Researcher: The target is a bacterial xylose isomerase-like TIM barrel domain-containing protein.

Target sequence: MRLGIFSKTFERPTLEENLDAVKATGLSVIQFNLSCAGLPSLPHEIDLETAVYIREECEKRHLHIAAVSGTFNMIHPDRQRLRGDIRRFRQLAAMCHSMGTSVITLCTGTRDKDNMWREHPDNDSQEAWDDLLTTLHEVVNMAEEFELELAIEPEPANVISDAVKARRLLDTMDSPRLKVVLDAANLFSPTERRPLAEVIGQALSLLSEHVIIAHAKDYSTVDGLHYTAAGTGELDYKAYMKLLHAYHFKGPLILHGLHERQVPQSVSYLKSQITEAML

Starting minibinder: GLASLKHALDFRFRRLGRLLRRYLEADGEAAEEYAEQIANVDKEIKYLQRKLIDAIDNGLTDDDD

Modeller: All structures and outcomes here are computed, and no effect on binding is measured.

Researcher: What happens when the binder takes p.His7Tyr and p.Tyr47Gly together?

Modeller: The calculation strongly disfavors the pair, so the starting design remains the incumbent. His7, on the binder's first helix, hydrogen-bonds to target Lys60. Tyr47, on the second, rests against target Pro13, Thr14 and Glu17 and hydrogen-bonds to that glutamate. The variant cannot be placed reliably on the target. Glycine removes the ring and tends to loosen helices, a plausible cause, but the two substitutions are not tested separately.

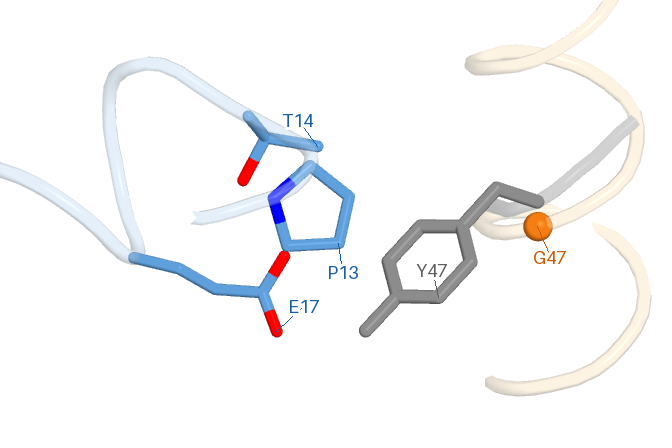
The p.Tyr47Gly site beside target Pro13, Thr14 and Glu17, with the old side chain in gray, the new in orange and target residues in blue. Here and below, any dashes link polar atoms that lie close in one sampled model; some don't hold up in repeat predictions, and the text doesn't count them.

Researcher: How does p.Gln37Ile fare, on the second helix?

Modeller: It is strongly favored and becomes the incumbent. Gln37 lies against target Pro40, while isoleucine reaches both Pro40 and Leu39. These loop residues form a nonpolar patch, which probably suits a branched hydrocarbon better than an amide that needs hydrogen-bond partners.

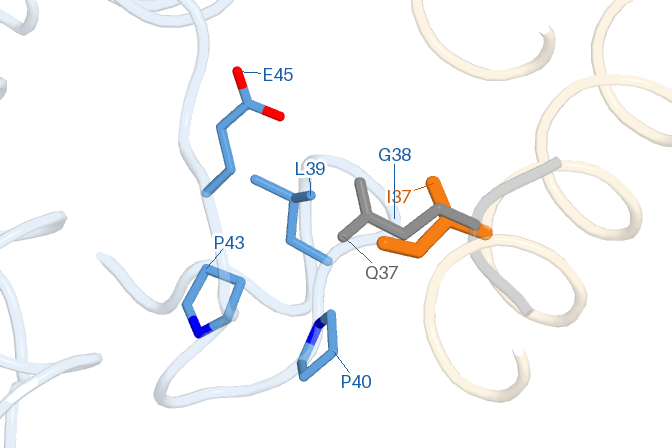
The p.Gln37Ile substitution with target Gly38, Leu39, Pro40, Pro43 and Glu45.

Researcher: And p.Leu48Arg, further along that helix?

Modeller: Strongly disfavored, and it is dropped. Leu48 sits against target Thr14, and with arginine no dependable complex emerges. Target Glu16 and Glu17 are nearby, but I infer that this spot suits compact nonpolar contact better than a long charged side chain.

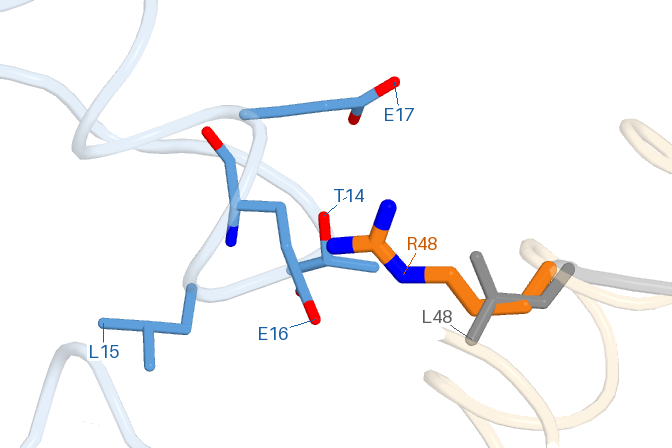
The p.Leu48Arg variant laid onto the earlier pose, with target Thr14, Leu15, Glu16 and Glu17.

Researcher: What does p.Arg12Phe do on the first helix?

Modeller: The calculation comes out heavily against it, leaving the incumbent in place. In the starting model, Arg12 makes a salt bridge with target Glu16 and a hydrogen bond with Tyr53. Phenylalanine can supply neither, which may be why the variant's position on the target becomes uncertain.

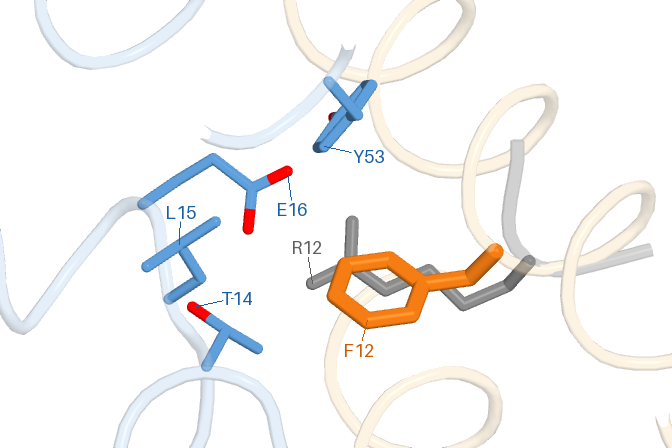
The p.Arg12Phe variant laid onto the earlier pose, with target Thr14, Leu15, Glu16 and Tyr53.

Researcher: What about p.Arg18Lys, on the same helix?

Modeller: It is neither favored nor disfavored, so Arg18 stays. The arginine forms salt bridges with target Asp47 and Glu49 and also leans on Glu49. Lysine loses that close fit but keeps the bridges, suggesting that positive charge matters more here than exact shape.

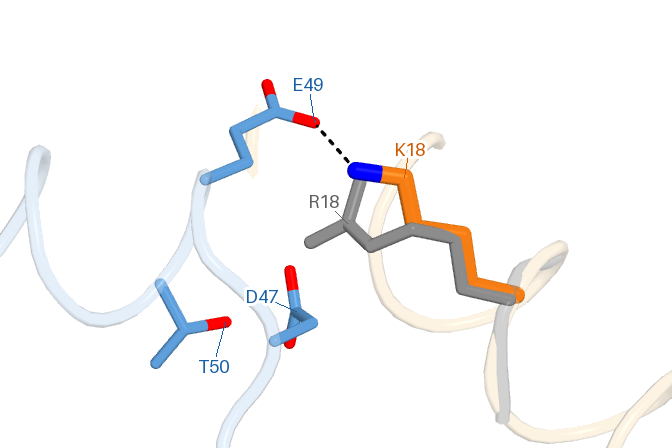
The p.Arg18Lys substitution with target Asp47, Glu49 and Thr50.

Researcher: How is p.Ala30Phe judged?

Modeller: The calculation favors it, and it is carried forward. Ala30, early in the second helix, already touches target His44. Phenylalanine keeps that partner and probably covers more of it with its broad ring. Binder Glu33 also regains a salt bridge to target Arg88 seen in the starting model, which may contribute.

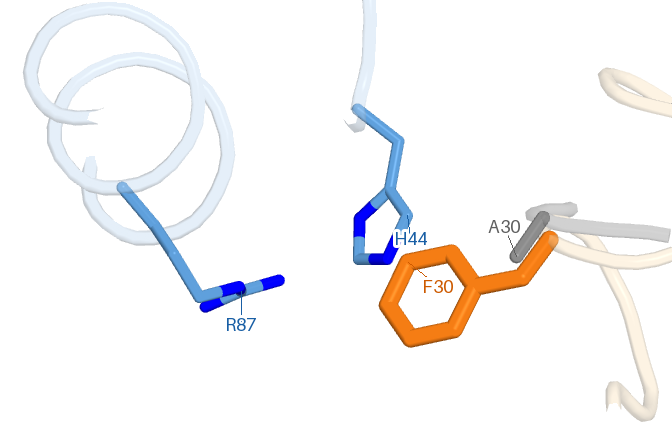
The p.Ala30Phe substitution with target His44 and Arg87.

Researcher: What comes of combining p.Phe11Glu with p.Arg18Leu?

Modeller: That step is strongly disfavored and is discarded. In the incumbent, Phe11 on the first helix nestles against target Glu49, Thr50 and Tyr53, while Arg18 pairs with Asp47 and Glu49. The variant adopts a different pose, where neither new residue keeps a consistent contact. Adding a negative charge and removing a positive one beside an acidic surface could explain this, though I cannot divide the effect between them.

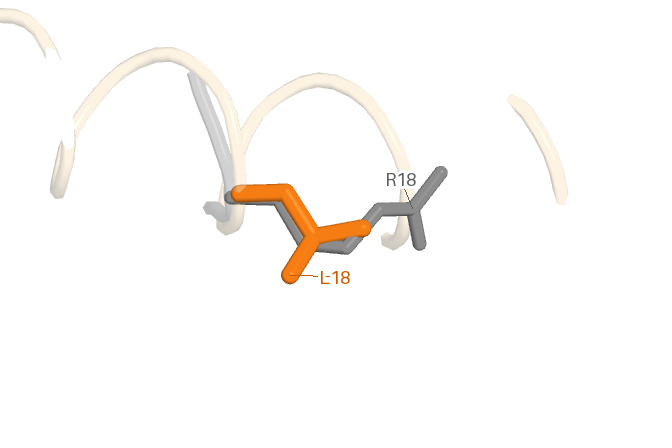
The p.Arg18Leu site with the old binder laid onto the new pose, where no target residue is close enough to be drawn.

Researcher: And p.Asn40Thr with p.Glu44Gln, both on the second helix?

Modeller: Together they are favored, and both enter the incumbent. Binder residue 40 only grazes target Gly38, whether asparagine or threonine. Binder Glu44 brushes target Pro13 and Gly38, whereas Gln44 hydrogen-bonds to the backbone of Pro13. An amide can donate to a backbone carbonyl, which a charged glutamate cannot. That is an appealing explanation, but without either substitution alone the credit belongs to the pair.

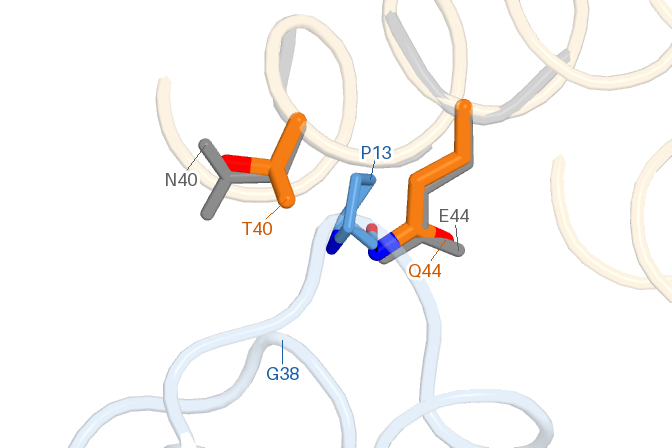
The p.Glu44Gln and p.Asn40Thr substitutions with target Pro13 and Gly38.

Researcher: Where does p.Arg22Lys come out?

Modeller: About level with the incumbent, which is retained. Arg22, late in the first helix, lies against target Glu45 and forms a salt bridge with it. Lysine keeps only the bridge, while binder Glu33 gains contact with target His44. The closer fit of arginine appears to add little.

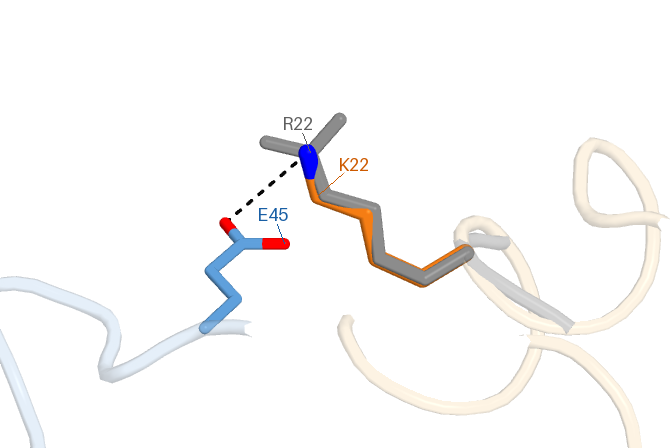
The p.Arg22Lys substitution with target Glu45.

Researcher: What is the verdict on p.Phe11His?

Modeller: Disfavored by the calculation, so Phe11 stays. Histidine still meets target Tyr53 but lets go of Glu49 and Thr50. Its smaller, more polar ring presumably fills this stretch of target helix less well than phenylalanine does.

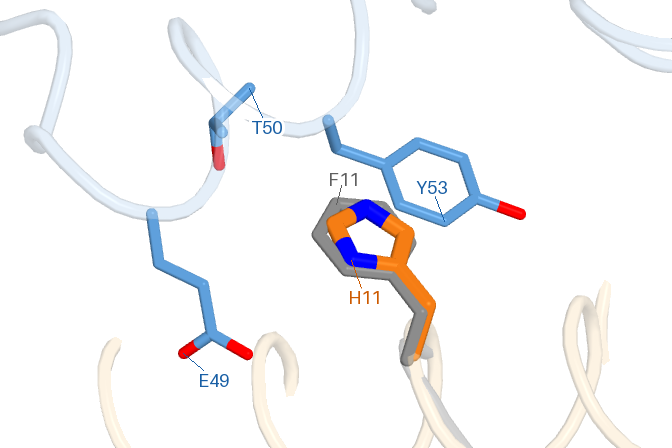
The p.Phe11His substitution with target Glu49, Thr50 and Tyr53.

Researcher: How about p.Arg22Gly?

Modeller: The calculation is essentially indifferent, and the incumbent stands. Glycine gives up the salt bridge to target Glu45 and has no lasting contact of its own. Meanwhile binder Arg14 settles against target Glu49, and binder Glu33 against target Pro43 and His44. Those gains may compensate, or the bridge may be worth little. Either way, a salt bridge visible in a model can be dispensable.

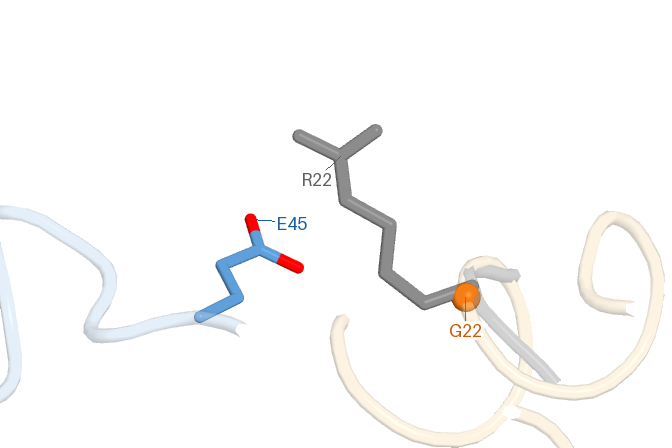
The p.Arg22Gly substitution with target Glu45.

Researcher: What follows from p.Arg18Tyr plus p.Phe30Asn?

Modeller: The combination is disfavored and is not kept. Tyr18 touches target Glu45 and Asp47 and hydrogen-bonds to Glu45, but the arginine's salt bridges to Asp47 and Glu49 are gone. Asn30 stays against target His44 and adds a hydrogen bond to it. Elsewhere, binder His7 gains a hydrogen bond to target Glu57, Glu33 gains contact with target Pro43 and His44, and Arg22 fits less closely against Glu45. The new contacts apparently fail to offset the lost charge at 18, the lost ring at 30, or both.

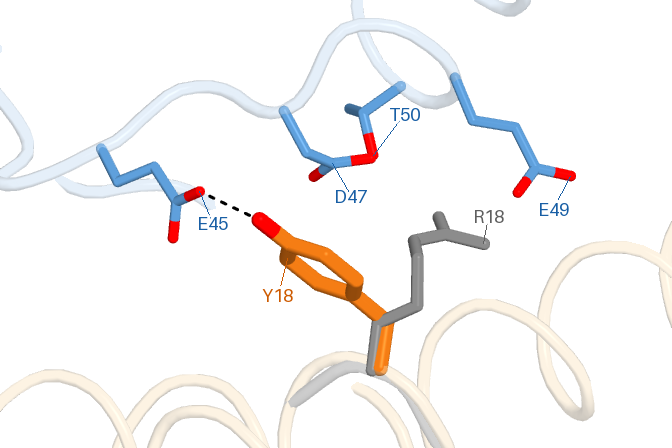
The p.Arg18Tyr substitution with target Glu45, Asp47, Glu49 and Thr50.

Researcher: And p.Phe11Arg alongside p.Ile37Gln?

Modeller: The calculation strongly disfavors them, and both are set aside. The step removes the ring lying on target Glu49, Thr50 and Tyr53 and the isoleucine covering Leu39 and Pro40, and no trustworthy arrangement is predicted. Glutamine at 37 is already known to fare much worse than isoleucine, so the share due to Arg11 is unclear.

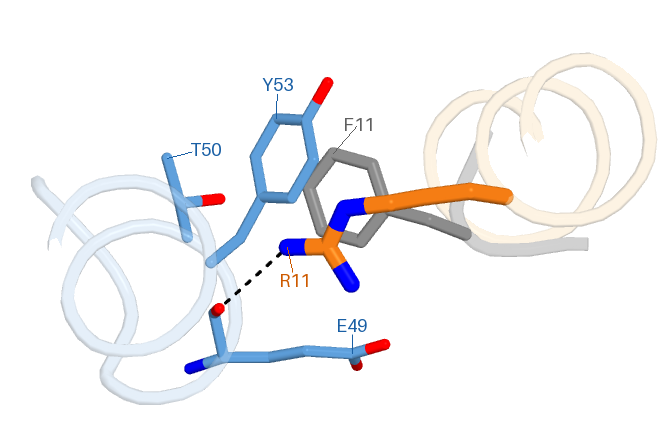
The p.Phe11Arg substitution with target Glu49, Thr50 and Tyr53.

Researcher: What does the calculation make of p.Leu60Glu?

Modeller: It shows no real preference, so Leu60 remains. This position lies in a loop near the binder's C-terminus, and neither side chain engages the target consistently. That probably explains why such a different chemistry is tolerated.

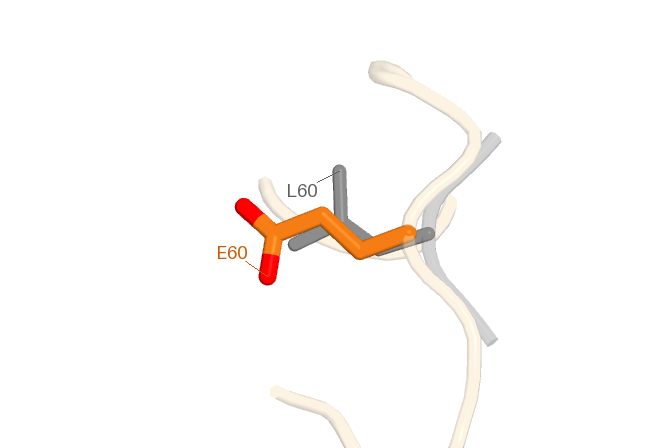
The p.Leu60Glu substitution, with no target residue close enough to be drawn.

Researcher: How does p.Glu33Ser compare, on the second helix?

Modeller: It is disfavored, and Glu33 is kept. The glutamate rests on target Pro40, hydrogen-bonds to the backbone of His44 and forms a salt bridge with Arg88. Serine merely touches His44. Binder Thr40 moves against target Gly38, but Tyr34 loses contact with target His44, and binder Gln44 loses its hydrogen bond to Pro13. Serine is probably too short to span this part of the target loop.

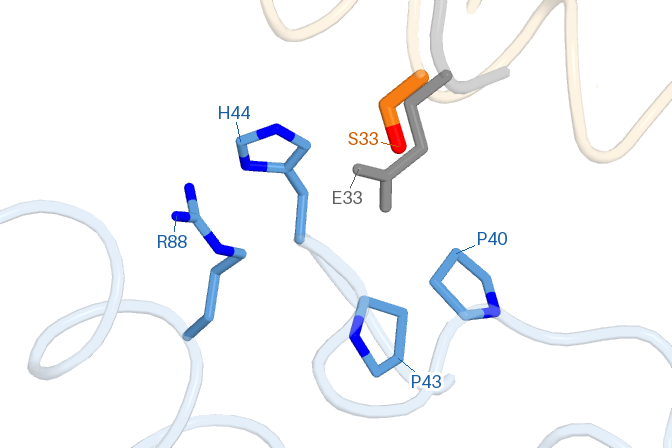
The p.Glu33Ser substitution with target Pro40, Pro43, His44 and Arg88.

Researcher: And p.Glu33Tyr at that position?

Modeller: The calculation rates it roughly even with the incumbent, which stays. Tyrosine gives up the Arg88 salt bridge, but spreads over target Pro40, Pro43 and His44 and hydrogen-bonds to the backbone of Glu45. As with serine, binder Tyr34 and Gln44 lose their contacts with target His44 and Pro13, and here Ile37 also leaves Pro40. I infer that broad coverage of the loop offsets these losses, so negative charge is not essential.

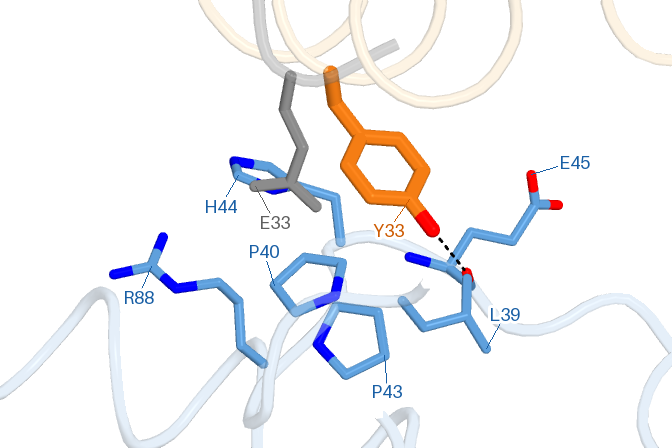
The p.Glu33Tyr substitution with target Leu39, Pro40, Pro43, His44, Glu45 and Arg88.

Researcher: Which design is best overall?

Modeller: The one carrying p.Ala30Phe, p.Gln37Ile, p.Asn40Thr and p.Glu44Gln. The calculation strongly favors it over the start, and its interface is predicted with confidence.

Final sequence: GLASLKHALDFRFRRLGRLLRRYLEADGEFAEEYAEIIATVDKQIKYLQRKLIDAIDNGLTDDDD

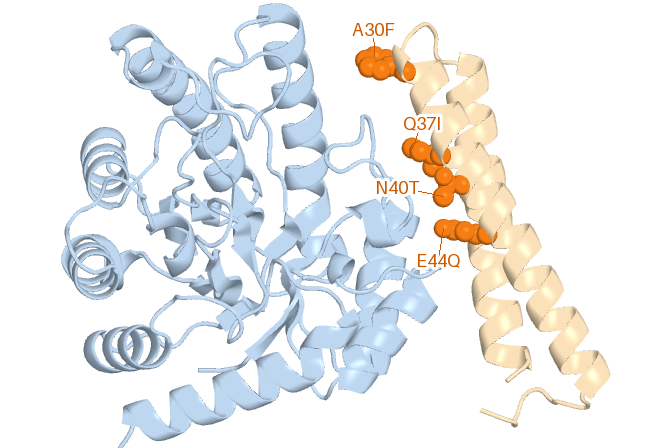
The whole final complex, with the target in pale blue, the binder in pale orange and side chains that differ from the start as orange spheres.

Researcher: What does this target want from a binder?

Modeller: Along the binder's second helix, the predictions favor nonpolar coverage of the target's loops: Ile37 on Leu39 and Pro40, Phe30 on His44, and Leu48 on Thr14. Position 33 does best with a side chain that has reach and can hydrogen-bond to the loop backbone, either glutamate or tyrosine. Thr40 and Gln44 are favored as a pair. Tyr47, against target Pro13, Thr14 and Glu17, looks worth keeping, although its loss is never tested alone.

Along the first helix, they favor Phe11 against target Glu49, Thr50 and Tyr53, with positive charges facing the acidic residues: Arg12 for Glu16, and arginine or lysine at 18 for Asp47 and Glu49. Positions 22 and 60 tolerate the changes tried.

The predictions argue against histidine at 11, phenylalanine at 12, serine at 33, glutamine at 37 and arginine at 48. Charged residues at 11 and uncharged ones at 18 also look risky, though that evidence comes only from paired substitutions.